# Swapping nanobody side chains against an ArnR1-like domain

A lysine juts from a helix at this site, bringing a positive charge to a largely greasy surface beside the start of the chain. It belongs to the target, an ArnR1-like winged helix-turn-helix domain-containing protein from a Candidatus Woesearchaeota archaeon. Nothing here is measured: every structure and outcome is a prediction.

Target: MTSLEGKDLELFCKTAKTIFKKGHLTFDAILRFIGSKNHRQDRKTLEKLHKLGLIVKHRTDTYELSSIGRMFSMDQCEWFKERK

Starting nanobody: QVQLVESGGGLVQAGGSLRLSCAASGRTSIIQAMGWFRQAQGKEREFVATIRLGDGSTYYTNSVKGRFTISRDDATNTVYLQMNSLKPEDTAIYYCAAALKYIDEDDLTEEYYLYWGQGTQVTVSS

Numbering is sequential along each chain, with no antibody scheme. The lysine is the target's Lys51, flanked by Leu52 and Gly53, and the site also takes in Met1 to Leu4, Ile68, Met71, Phe72 and Asp75. The nanobody approaches through CDR1, CDR3 and framework Trp116. Each mutant is built on and compared with the best design so far, the incumbent. Swapped residues are always the binder's.

## E111D and Y112D

Predicted binding is weaker. In CDR3, the shorter Asp111 touches the target's Lys48 and Lys51 but surrenders the Lys51 salt bridge to Asp112, whose aromatic predecessor lay against that lysine. The binder's Lys101 gains contact with Lys51, while its Arg27 loses a salt bridge to Asp75. The new pairing apparently fails to repay these losses.

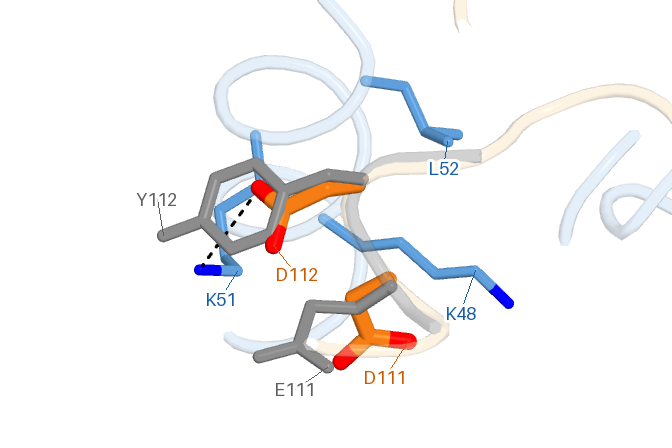
E111D and Y112D near Lys48, Lys51 and Leu52, with old side chains gray, new ones orange and target residues blue. Here and below, any dashes link polar atoms that lie close in one sampled model; only those that persist from model to model count as bonds in the text.

## K101R and D104G

This CDR3 pair gives stronger predicted binding and becomes the incumbent. Arg101 keeps the lysine's contacts with the target's Leu52 and Gly53 and adds a hydrogen bond to the Lys51 backbone, which suits its long, donor-rich side chain. Position 104 has no lasting contact either way. Arginine is the likelier cause, though glycine could influence the loop.

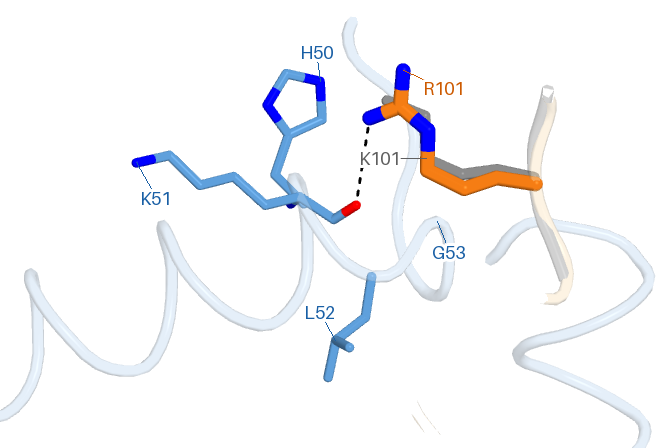
K101R beside the target's His50, Lys51, Leu52 and Gly53.

## L114N and Y115E

Predicted binding is far weaker, and the mutant cannot be placed reliably. In CDR3, Leu114 nestles among the target's Thr2, Leu52 and Phe72 and hydrogen-bonds backbone to backbone with Ser3, while Tyr115 rests against Thr2. Polar replacements probably suit this greasy corner poorly.

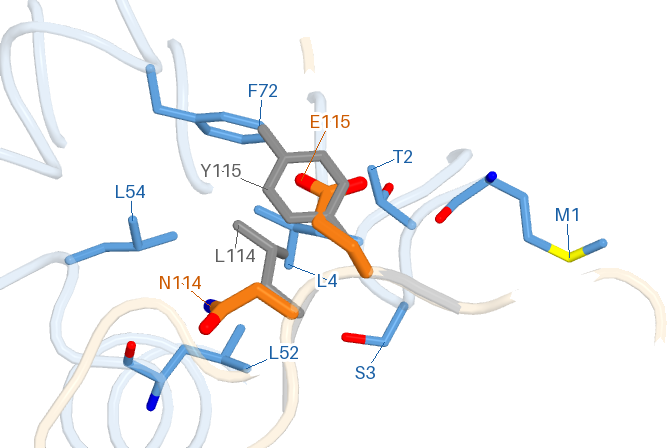
L114N and Y115E overlaid on the earlier pose, near Thr2, Ser3, Leu52 and Phe72.

## Y113Q and Y115F

The result is much weaker predicted binding, with no trustworthy pose. Tyr113 in CDR3 has a backbone-mediated hydrogen bond to the target's Ser3, and Tyr115 meets Thr2. Phenylalanine drops only a hydroxyl, so suspicion falls on glutamine, although the contacts do not explain why.

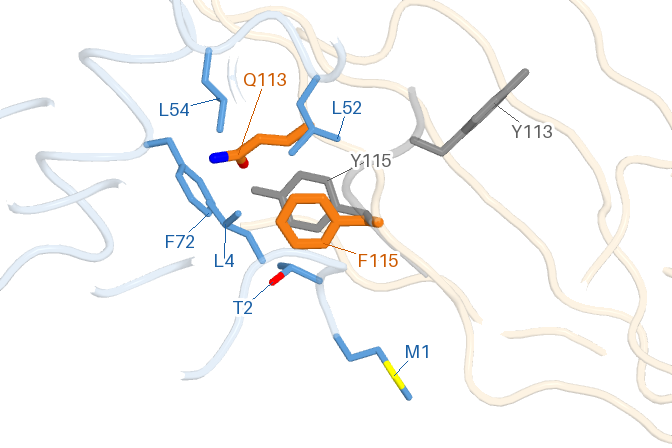
Y113Q and Y115F overlaid on the earlier pose, near Thr2, Leu52, Leu54 and Phe72.

## I30S and E111D

Predicted binding is essentially unchanged, so the incumbent stays. Ile30 in CDR1 touches the target's Ile68 and Met71, whereas the small serine only grazes Met71. Asp111 preserves the Lys51 salt bridge. Both swaps look tolerable, unless their effects cancel.

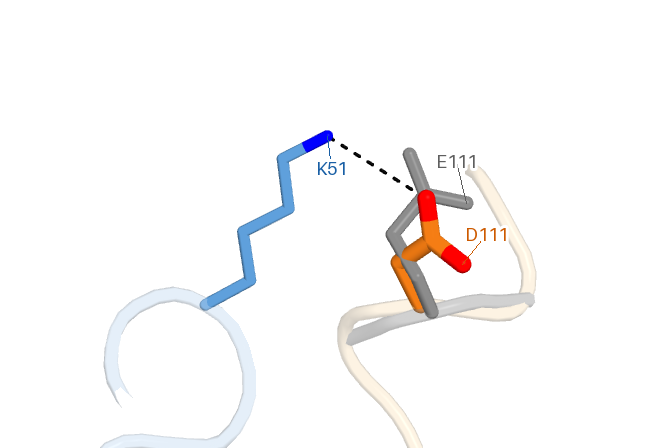
E111D beside the target's Lys51.

## E111N and L114Y

Here predicted binding is far weaker and the placement uncertain. Asparagine lacks the charge to pair with the target's Lys51, and tyrosine may be too bulky for leucine's niche between Thr2, Leu52 and Phe72. Either could be responsible.

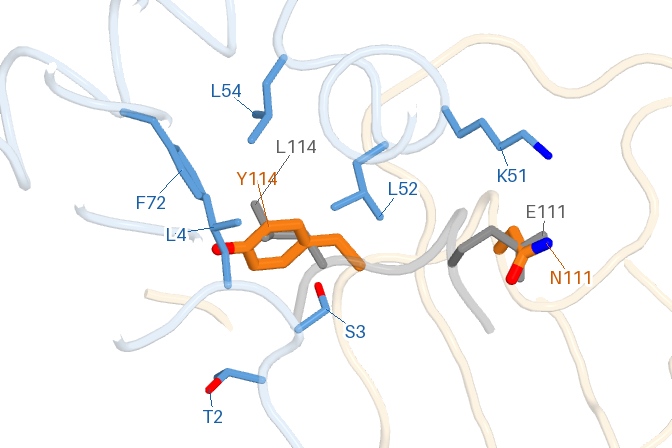
E111N and L114Y among Thr2, Lys51, Leu52 and Phe72.

## E111M and L114N

Much weaker binding is predicted, without a dependable pose. Methionine could lie along the target's Lys51 but cannot form a salt bridge, and asparagine puts an amide where leucine meets Leu52 and Phe72. Both Asn114 mutants fare badly, though each has a second swap.

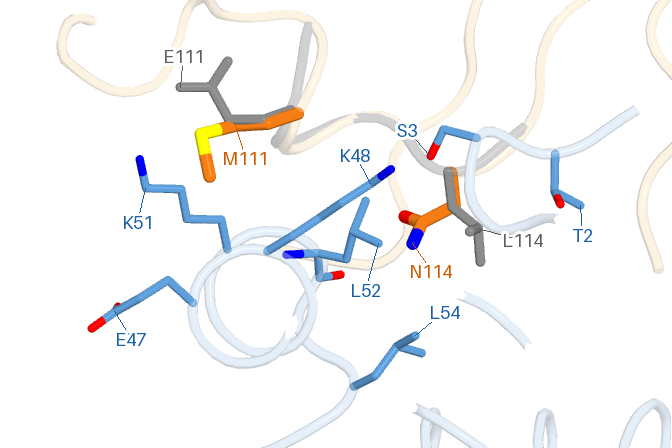
E111M and L114N overlaid on the earlier pose, near Thr2, Lys48, Lys51 and Leu52.

## R101H and Y115R

Predicted binding becomes far weaker, and no convincing complex emerges. Histidine may be too short to reproduce arginine's hydrogen bond to the target's Lys51 backbone. Arg115 meanwhile replaces the ring against Thr2 with a flexible, charged chain.

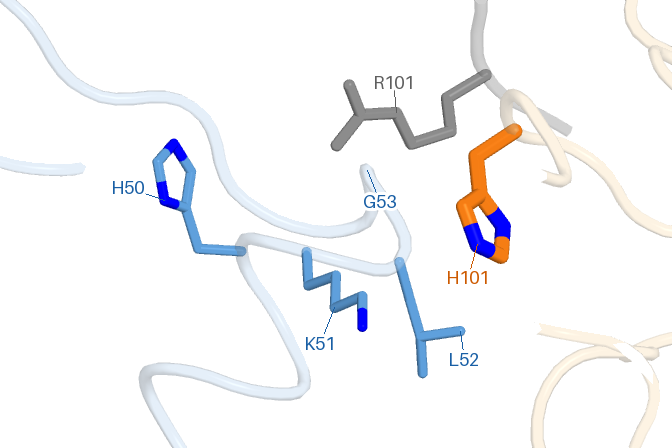
R101H beside His50, Lys51, Leu52 and Gly53.

## L100A and Y113R

These CDR3 swaps leave predicted binding far weaker and the pose unresolved. Alanine removes most of the side chain that touches the target's Ile68. Arginine trades the ring at 113 for a charge, possibly disturbing the stretch that bonds to Ser3.

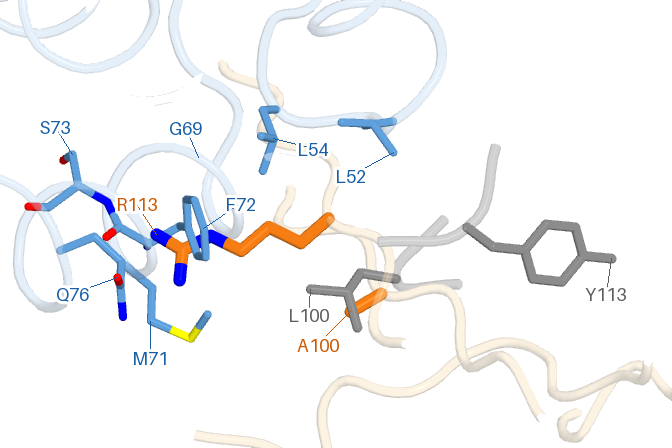
L100A and Y113R overlaid on the earlier pose, near Leu52, Met71 and Phe72.

## G104D and L114V

The prediction is much weaker binding, with no reliable placement. Asp104 merely restores a residue the starting design accommodates, which points to valine. Shorter and branched next to the backbone, it may underfill the space between the target's Thr2, Leu52 and Phe72.

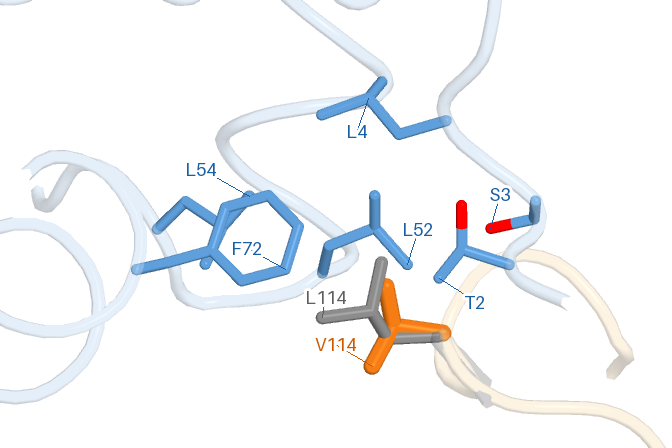
L114V amid Thr2, Leu52, Leu54 and Phe72.

## E111D and L114I

Predicted binding is weaker. Asp111 keeps the salt bridge to the target's Lys51. Ile114 retains the Ser3 backbone bond and contact with Leu52 and Phe72, but exchanges Thr2 for Leu54. Since Asp111 is tolerated alongside Ser30, the likely lesson is that shape matters at 114, even between isomers.

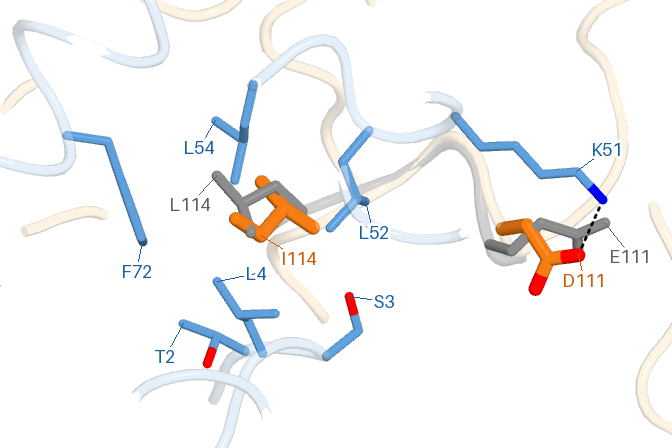
E111D and L114I near Thr2, Lys51, Leu52, Leu54 and Phe72.

## R27T and Y113W

This mutant has weaker predicted binding. In CDR1, Thr27 only brushes the target's Asp75, giving up arginine's salt bridge and its Met71 contact. Trp113 keeps the Ser3 bond, but the interface shifts. The binder's Val2 bonds to Asp75, Leu100 reaches Phe72 and Arg101 reaches Ile68. Meanwhile, Ile30 leaves Ile68, and Arg101 loses Leu52 and its Lys51 bond. Arg27 may help hold the original orientation.

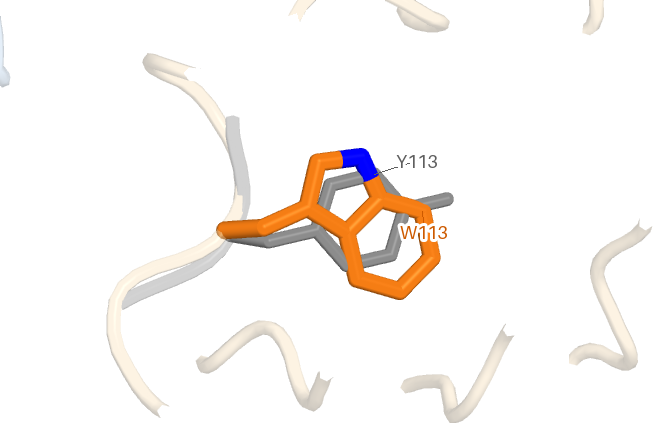
Y113W with the old binder overlaid on the new pose and no target residue close enough to draw.

## I30T and Y115L

Predicted binding holds about level, and the incumbent remains. Threonine, branched like isoleucine, keeps contact with the target's Ile68 and Met71. Leu115 only skims Met1 and Thr2, suggesting that a ring there is dispensable.

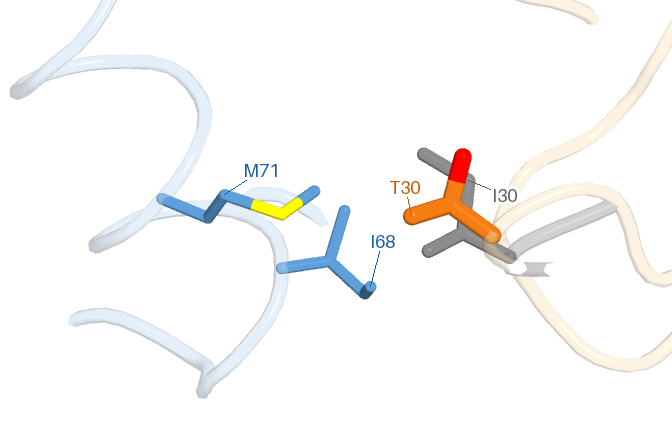
I30T beside Ile68 and Met71.

## Y112L and Y113L

Far weaker binding is predicted, and the mutant finds no credible pose. Tyr112 lies against the target's Lys51, while Tyr113 bonds to Ser3. Leucines preserve greasiness but lack flat rings, which may cover the lysine or support CDR3's shape.

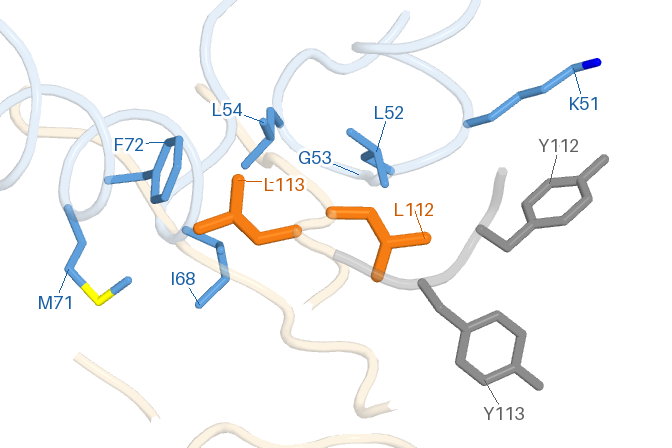
Y112L and Y113L overlaid on the earlier pose, near Lys51, Leu52, Ile68 and Phe72.

## Y112D and Y115V

Predicted binding turns much weaker, with the placement in doubt. The rings against the target's Lys51 and Thr2 both disappear. Both Asp112 mutants lose ground, hinting that the lysine is better served by a ring here than by another acid.

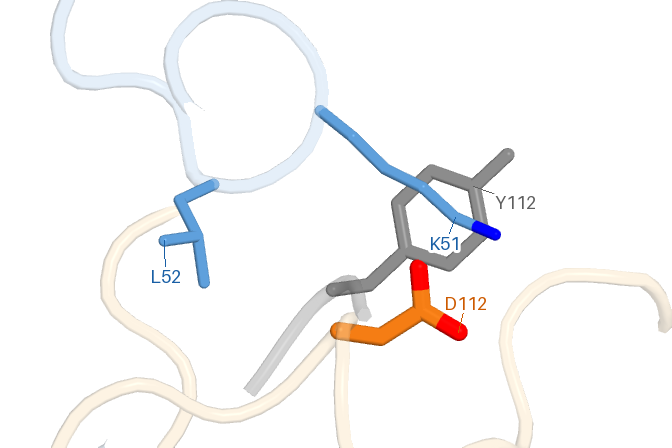
Y112D beside Lys51 and Leu52.

## E111D and Y115F

Stronger predicted binding makes this the new incumbent. Asp111 keeps the salt bridge to the target's Lys51, and Phe115 still rests against Thr2. The unchanged contacts do not explain the gain, and neither swap is isolated. It does strengthen the case against glutamine in the Y113Q and Y115F mutant.

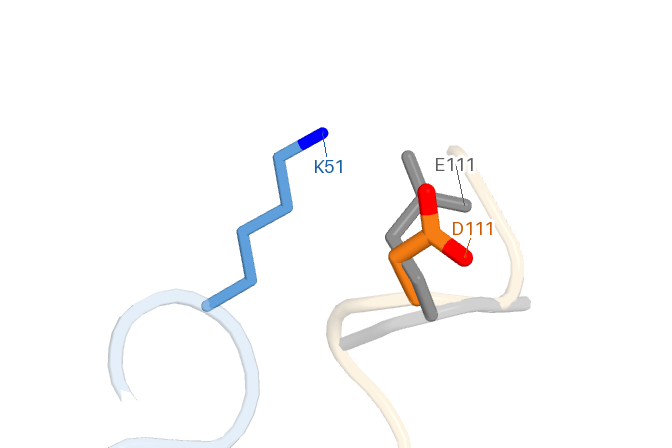
E111D next to the target's Lys51.

## G54S and D107E

Predicted binding is stronger, and both swaps are kept. Neither the binder's position 54 in CDR2 nor 107 in CDR3 makes lasting target contact, before or after. Serine restricts the backbone and glutamate lengthens an acid, so an indirect effect on the loops is possible, but the contacts offer no explanation.

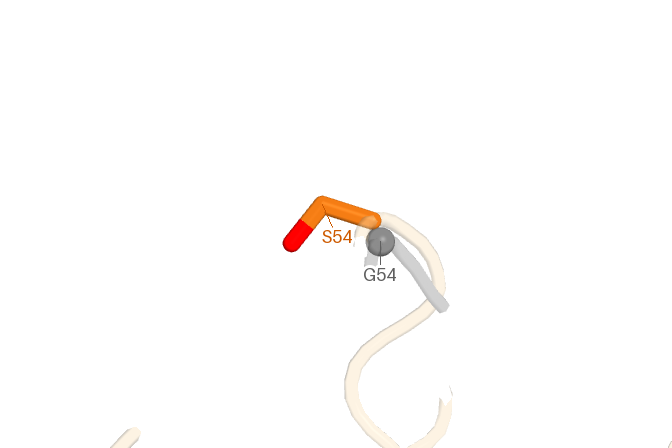
G54S, with no target residue near enough to draw.

## What the target wants

The best design carries G54S, K101R, D104G, D107E, E111D and Y115F. Its predicted binding is far stronger than the start's, with moderate confidence in the modelled interface.

Final nanobody: QVQLVESGGGLVQAGGSLRLSCAASGRTSIIQAMGWFRQAQGKEREFVATIRLSDGSTYYTNSVKGRFTISRDDATNTVYLQMNSLKPEDTAIYYCAAALRYIGEDELTEDYYLFWGQGTQVTVSS

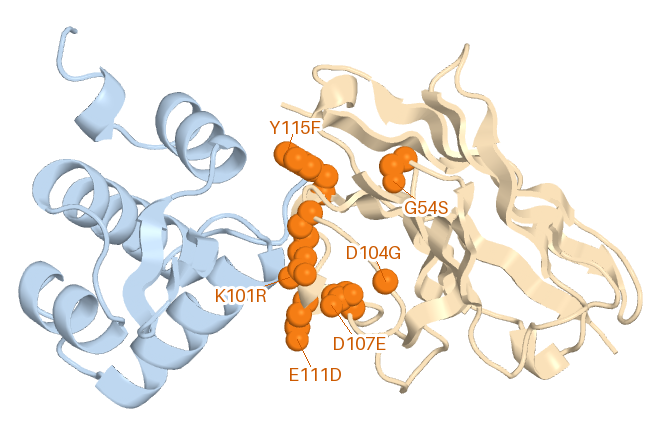
The final complex, with the target pale blue, the binder pale orange and side chains that differ from the start as orange spheres.

The predictions favor a binder that holds the target's Lys51 with an acid at 111, tyrosine at 112 and arginine at 101. They favor leucine at 114 against Thr2, Leu52 and Phe72, tyrosine at 113 and phenylalanine at 115, with the backbone bonds from Leu114 to Ser3 and Trp116 to Met1 intact. Across the site, the preferred designs keep Arg27 paired with Asp75 and Leu100 against Ile68, while position 30 accepts small polar residues.

Because the swaps come in pairs, individual blame is tentative. Still, the predictions argue against replacing Leu114, neutralizing 111, removing the rings at 112 and 113, or putting a charge at 115.